Q: How does a nanobody grip a surface where greasy side chains lie among charged and polar groups? The target is a helix-turn-helix transcriptional regulator from Gammaproteobacteria.

Target: MLTPLRKLREQQKVTINELSQAVGIDVGNLSRIERGLQRASFERAQRIADFFSKKISVMEIIYPEHRQ

Starting nanobody: QVQLVESGGGLVQAGGSLRLSCAASGLTSSLKTMAWFRRAPGKEREFVAAIILAISRTYYADSVKGRFTISRDHAKNTVSLQMNSLRPEDTAVYYCAASRNNLLVDPDEPELYNYWGQGTRVTVSA

Computed backbone of the complex, before any changes:
């Protein structure tokens, strides 16, 4: 599944390694989160949303399947 | 509630080098992007370089690529601009700027920066 997080990360030309470094979440977990294979915790989703200056919401990260 | 103070400006011969520093104070934990802009006499403000602090990604204006290097000192709230192979057209007042956002796409847009220093003068003589 191409999640809103994966789409935004690619649009902003941020590598998954750069995101991992910035938010303190290992690449494996980030990969599964942005593919919709693992639920992000609220804390992790907050760190991710803050990195993108809230251009993506915590709810869009945790519940990508409810994104329109 | 963030203050930026530049230092390191001065007079230098063409072909020489100079290192500018920008010290940030106040609520510096909110800063995500730091940059250098410059203004030559009679000209508009021009983007020079930026760094995304969390990932150390750097951006440069075409006119300075290969000659200037932006860097940060994690032990200090300091961003530096190493300027090598200086030319007379590099003469300007250099301004440090900072944003509370990660400016991943538009680091060269001055209106996206929340805080600005007073500037430091660099003069490059022929």
């Amino acid at each position: 599944m191409l999640t809103p997080l994966r789409k935004l990360r690619e649009q902003q030309k941020v590598t998954i390694n750069e995101l991992s470094q910035a938010v303190g979440i290992d690449v494996g977990n980030l990969s599964r989160i942005e593919r919709g294979l693992q639920r992000a915790s609220f804390e992790r989703a907050q760190r991710i949303a803050d990195f993108f200056s809230k251009k993506i919401s915590v709810m869009e990260i945790i519940y990508p399947e409810h994104r329109q | 509630q963030v203050q930026l103070v530049e230092s390191g400006g001065g007079l230098v011969q063409a072909g020489g080098s100079l290192r500018l520093s920008c010290a940030a104070s106040g609520l510096t934990s909110s800063l995500k992007t730091m940059a250098w802009f410059r203004r030559a006499p009679g000209k508009e403000r021009e983007f020079v370089a930026a760094i995304i602090l969390a990932i150390s990604r750097t951006y440069y204006a075409d006119s300075v690529k290969g000659r200037f290097t932006i860097s940060r000192d994690h032990a200090k709230n300091t961003v530096s601009l190493q300027m090598n192979s200086l030319r007379p057209e590099d003469t300007a007042v250099y301004y440090c700027a900072a944003s509370r956002n990660n400016l991943l796409v538009d680091p060269d847009e001055p209106e996206l920066y929340n805080y600005w220093g007073q500037g430091t003068r660099v003069t490059v003589s022929a």

A: It has to match both shape and chemistry. None of these binders has been made or assayed, so every structure and binding effect is a prediction. Residues are numbered sequentially along each chain, not by an antibody scheme, and all substitutions are in the binder.

Q: What do Leu31Met, Asn102Val, Leu104Ile and Pro110Ala do to the starting design?

A: The variant ranks worse and has no reliable bound model. In the original CDR3 loop, Asn102 hydrogen-bonds to the backbone of target Phe51, while Leu104 nestles among target Gln12, Val14, Phe51 and Phe52. Leu31 and Pro110 make no steady contact, so the other two substitutions are the likelier causes.

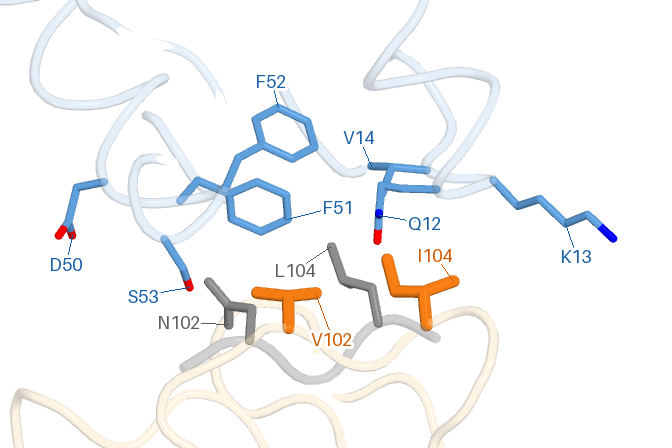
Leu104Ile and Asn102Val near target Val14, Phe51 and Phe52, with old side chains gray, new ones orange and target residues blue. These views use one predicted model apiece and draw its polar contacts as dashes; the description keeps to bonds found in a majority of the models.

Q: And Val105Leu, also in CDR3?

A: Predicted binding is about the same, so the starting sequence remains the working design. Either side chain rests against target Gln12. Elsewhere, binder Asn101 gains a hydrogen bond to target Ser53 and Leu104 loses touch with target Phe52, changes that may offset each other.

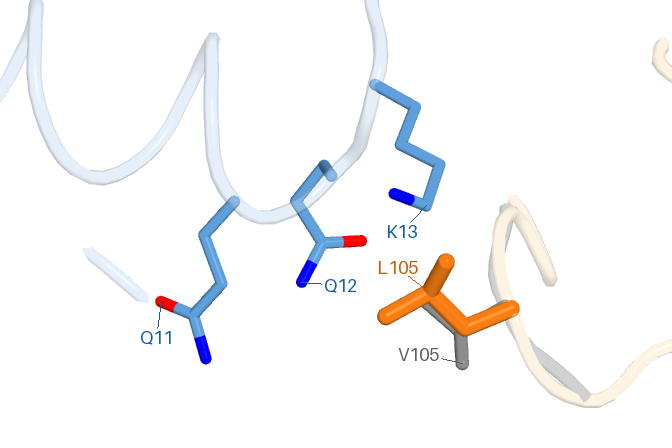
Val105Leu beside target Gln12 and Lys13.

Q: What about Ile55Val with Arg57Leu, in CDR2?

A: The pair gives a predicted loss, with no dependable placement on the target. Ile55 originally lies against target Glu18 and Phe51, while Arg57 forms a salt bridge with that glutamate and a hydrogen bond to the target's Lys13 backbone. Valine is shorter and leucine can make neither polar link, so either could be responsible.

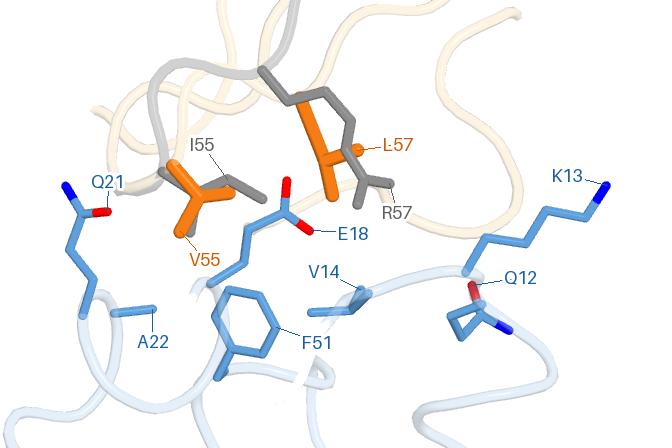
Arg57Leu and Ile55Val near target Lys13, Glu18 and Phe51.

Q: Suppose Leu53Phe, Asn101Glu, Val105Leu and Pro107Ala come together?

A: This variant ranks better and becomes the working design. Where Asn101 only grazes target Ser53, Glu101 sits against it and forms a hydrogen bond. Leu105 reaches target Lys13 as well as Gln12, while positions 53 and 107 make no lasting contact. No single substitution can take the credit, and Val105Leu alone is neutral.

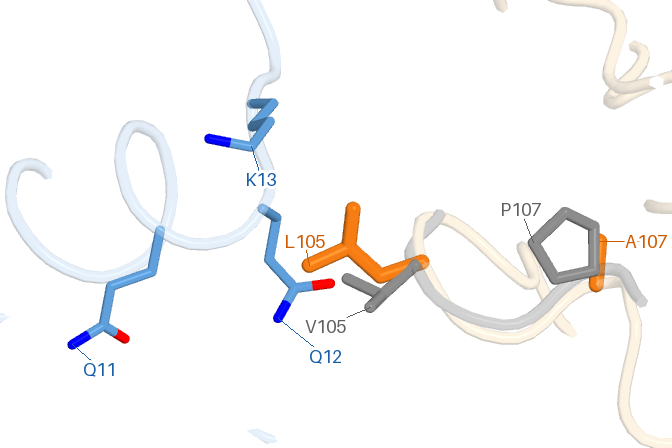
Val105Leu and Pro107Ala with target Gln12 and Lys13.

Q: How does Ile55Asn fare?

A: Predicted binding is far weaker, and the bound arrangement is uncertain. Isoleucine offers a hydrocarbon surface to target Phe51 and Glu18. A polar amide probably suits that spot poorly, since it is costly to shield from water without hydrogen-bond partners.

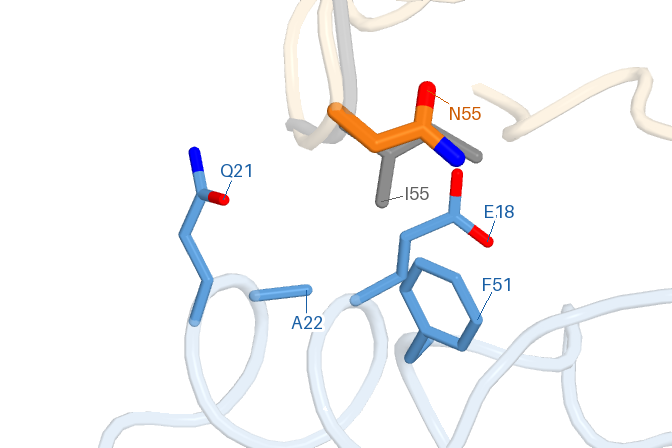
Ile55Asn, overlaid on the earlier design's pose, near target Glu18 and Phe51.

Q: What follows from Asp106Glu and Asp108Gly in CDR3?

A: There is a predicted gain, and both are carried forward. Asp106 scarcely reaches target Lys55, whereas glutamate, one carbon longer, forms a salt bridge with it. Backbone hydrogen bonds also appear from binder Asn102 to target Ser53 and from binder Leu105 to target Gln12. Position 108 has no steady contact, but glycine could help the loop adjust, so the credit stays with the pair.

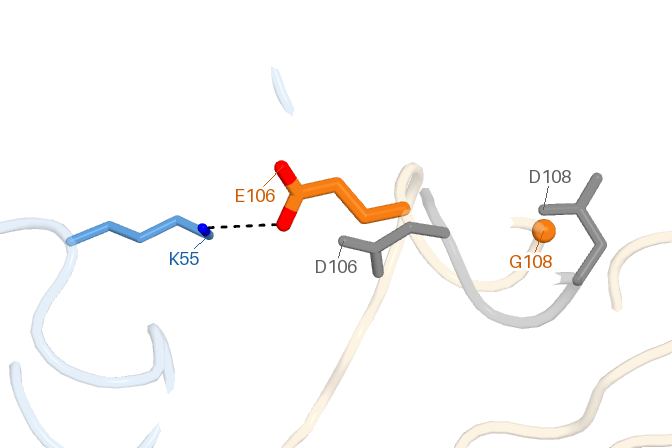
Asp106Glu and Asp108Gly with target Lys55.

Q: And Arg57Lys in CDR2?

A: Predicted binding is stronger, and Lys57 joins the working design. Like arginine, it pairs with target Glu18 and hydrogen-bonds to the target's Lys13 backbone. The contacts do not explain the difference.

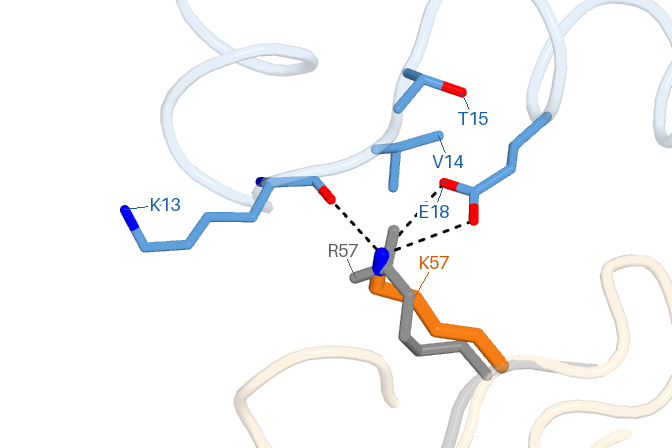
Arg57Lys beside target Lys13 and Glu18.

Q: What does Leu105Gln do?

A: The predicted effect is neutral, so leucine stays. Glutamine keeps the packing and backbone hydrogen bond with target Gln12 and also touches target Lys13. A bond made through the backbone needs no particular side chain, which may account for the tolerance.

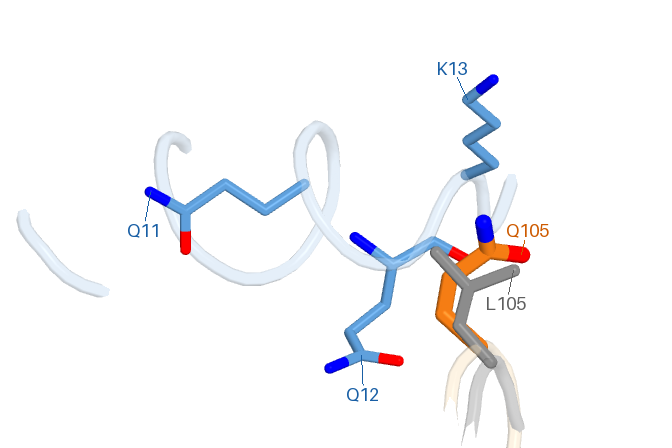
Leu105Gln near target Gln12 and Lys13.

Q: How about Lys57Arg, Leu105Asp, Glu109Arg and Asn114Asp together?

A: That combination ranks worse. Asp105 keeps leucine's contacts and even adds a hydrogen bond to target Gln12, Arg57 has the same partners as lysine, and positions 109 and 114 make no stable contact. Undoing the favorable Arg57Lys plausibly contributes, though the other substitutions may too.

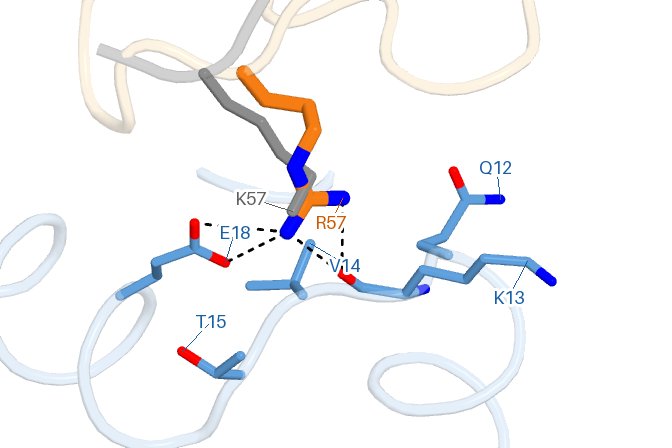
Lys57Arg beside target Lys13 and Glu18.

Q: What happens with Glu101Leu in CDR3?

A: The ranking is essentially unchanged, and Glu101 is retained. Leucine gives up the hydrogen bond to target Ser53 but still leans on that residue, suggesting that the bond itself is dispensable.

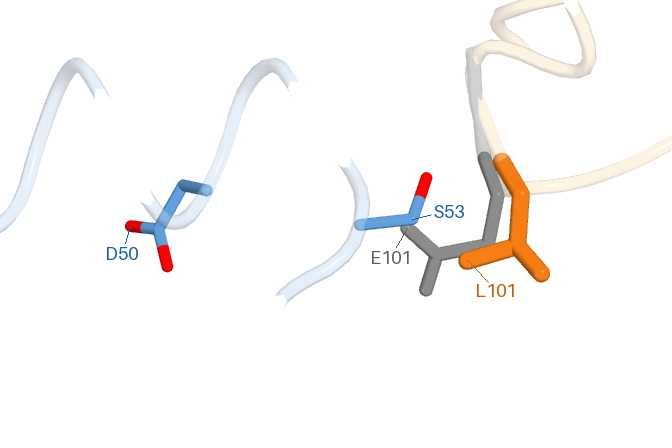
Glu101Leu near target Asp50 and Ser53.

Q: And Ile55Met with Glu101Gly?

A: The predicted loss is large. Methionine keeps isoleucine's partners and adds target Val14, and binder Ala54 gains contact with target Ala22, but Gly101 hardly meets target Ser53. Glycine may loosen CDR3, or flexible methionine may fit less well than branched isoleucine. The two effects cannot be separated here.

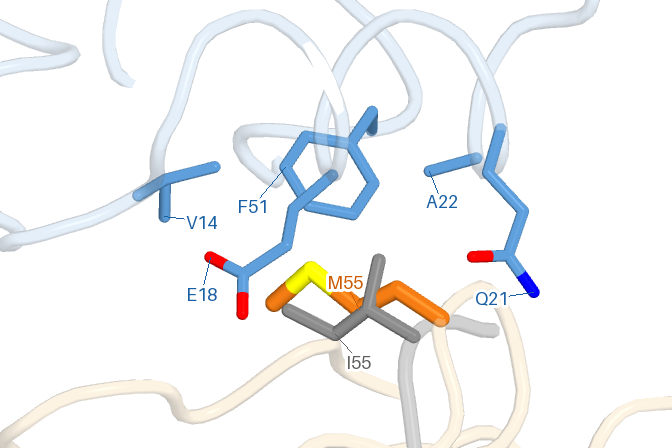
Ile55Met among target Val14, Glu18, Ala22 and Phe51.

Q: What of Phe53Leu, Glu101Gly, Asn102Phe and Leu104Ile?

A: This variant ranks far worse. Gly101 loses target Ser53, and Phe102 touches target Ala22 and Phe51 but lacks asparagine's hydrogen bond. Ile104 no longer reaches target Val14 or Phe52, and binder Leu105 loses its backbone bond to target Gln12. Position 53 still has no steady contact, so the damage probably lies along CDR3.

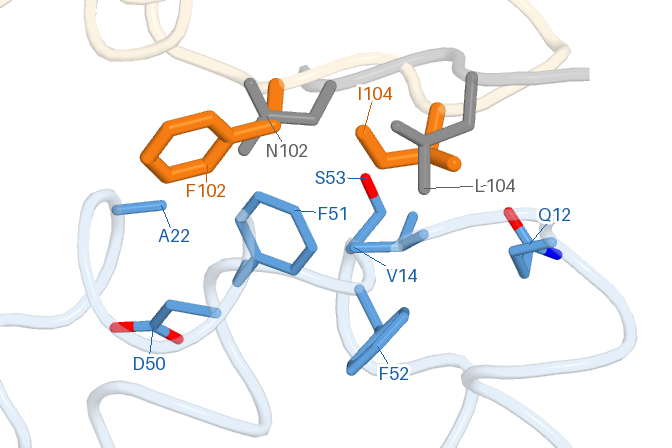
Leu104Ile and Asn102Phe near target Val14, Ala22, Phe51 and Phe52.

Q: How does Leu103Ile compare with the working design?

A: Predicted binding is weaker. Leu103 only brushes target Gln12, and isoleucine makes no steady contact, so the contacts explain little. Branching closer to the backbone might alter the shape of CDR3.

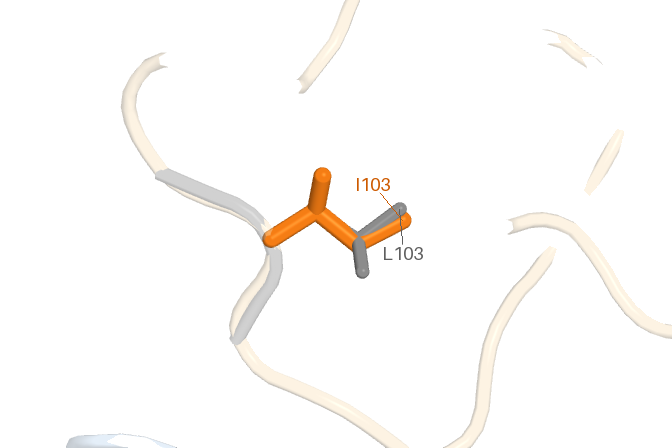
Leu103Ile, with no target residue near enough to draw.

Q: And Lys57His?

A: The predicted effect is negative. Histidine touches and hydrogen-bonds to target Glu18, but the salt bridge and the bond to the target's Lys13 backbone are gone. Being shorter and mostly uncharged, it seems unable to serve both partners as lysine and arginine do.

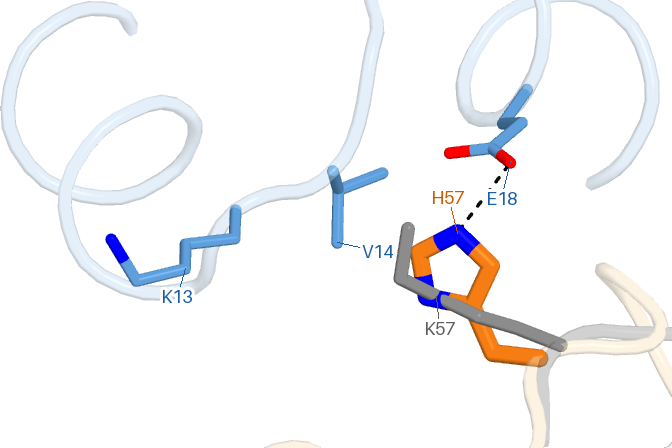
Lys57His beside target Lys13 and Glu18.

Q: What does Asn102Phe do by itself?

A: It brings a large predicted loss. The ring still lies against target Phe51 but cannot hydrogen-bond to its backbone. Binder Ile55 also shifts from target Phe51 to Gln21, and binder Glu101 loses its packing with target Ser53. Both the missing bond and the added bulk may matter.

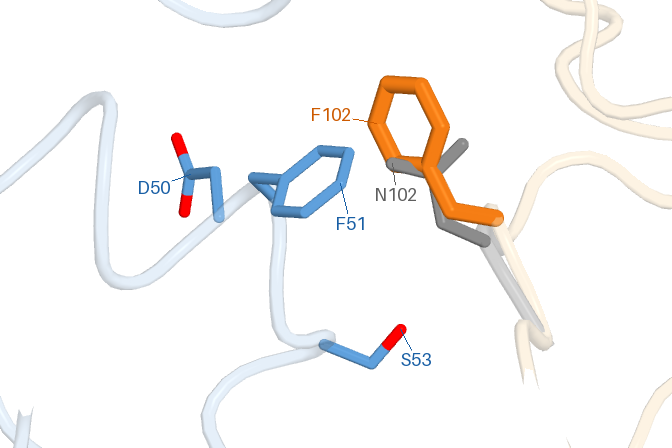
Asn102Phe near target Phe51 and Ser53.

Q: And Leu104His?

A: Predicted binding is far weaker. Histidine keeps contact with target Gln12, Val14 and Phe51 but loses Phe52. A flat, polar ring probably fills this largely hydrophobic patch less well than leucine.

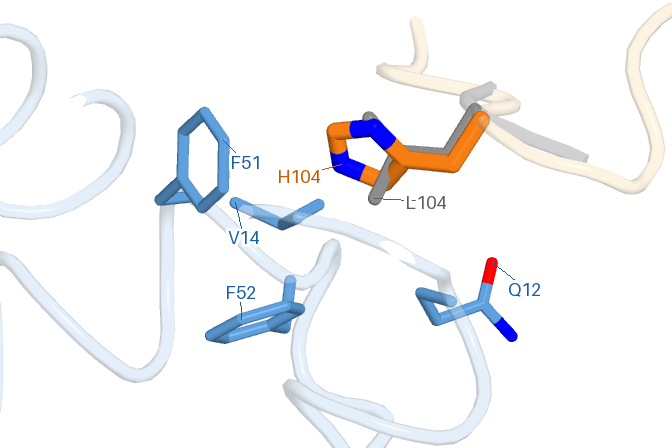
Leu104His among target Gln12, Val14, Phe51 and Phe52.

Q: Which design comes out best overall?

A: It is the working design carrying Leu53Phe, Arg57Lys, Asn101Glu, Val105Leu, Asp106Glu, Pro107Ala and Asp108Gly. It ranks far better than the start, and its interface is predicted with confidence.

Final nanobody: QVQLVESGGGLVQAGGSLRLSCAASGLTSSLKTMAWFRRAPGKEREFVAAIIFAISKTYYADSVKGRFTISRDHAKNTVSLQMNSLRPEDTAVYYCAASRENLLLEAGEPELYNYWGQGTRVTVSA

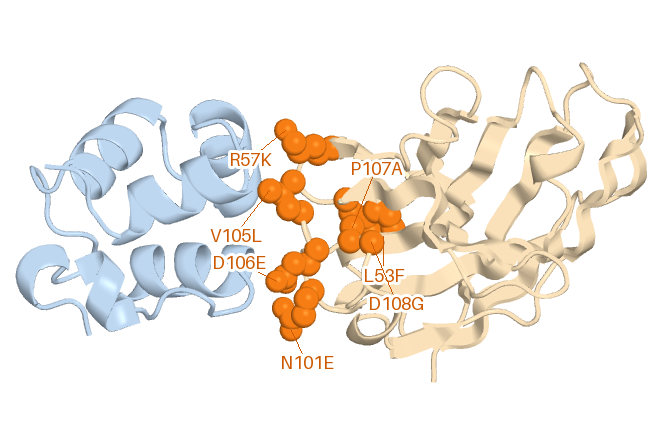
The whole final complex, with the target pale blue, the binder pale orange and side chains that differ from the start as orange spheres.

Q: So what does this target want from a binder?

A: The predictions favor aliphatic side chains around target Phe51, namely binder Ile55 and Leu104, with the small amide of Asn102 bonding to that phenylalanine's backbone. Around this core they favor complementary charges: a cation at 57, preferably lysine, for target Glu18, and probably glutamate at 106 for target Lys55, though that gain comes jointly with Gly108. Position 101 accepts glutamate or leucine, and 105 accepts valine, leucine or glutamine.

They disfavor asparagine at 55, histidine at 57 or 104, phenylalanine at 102 and isoleucine at 103. Glycine at 101 is suspect too, although it appears only alongside other substitutions.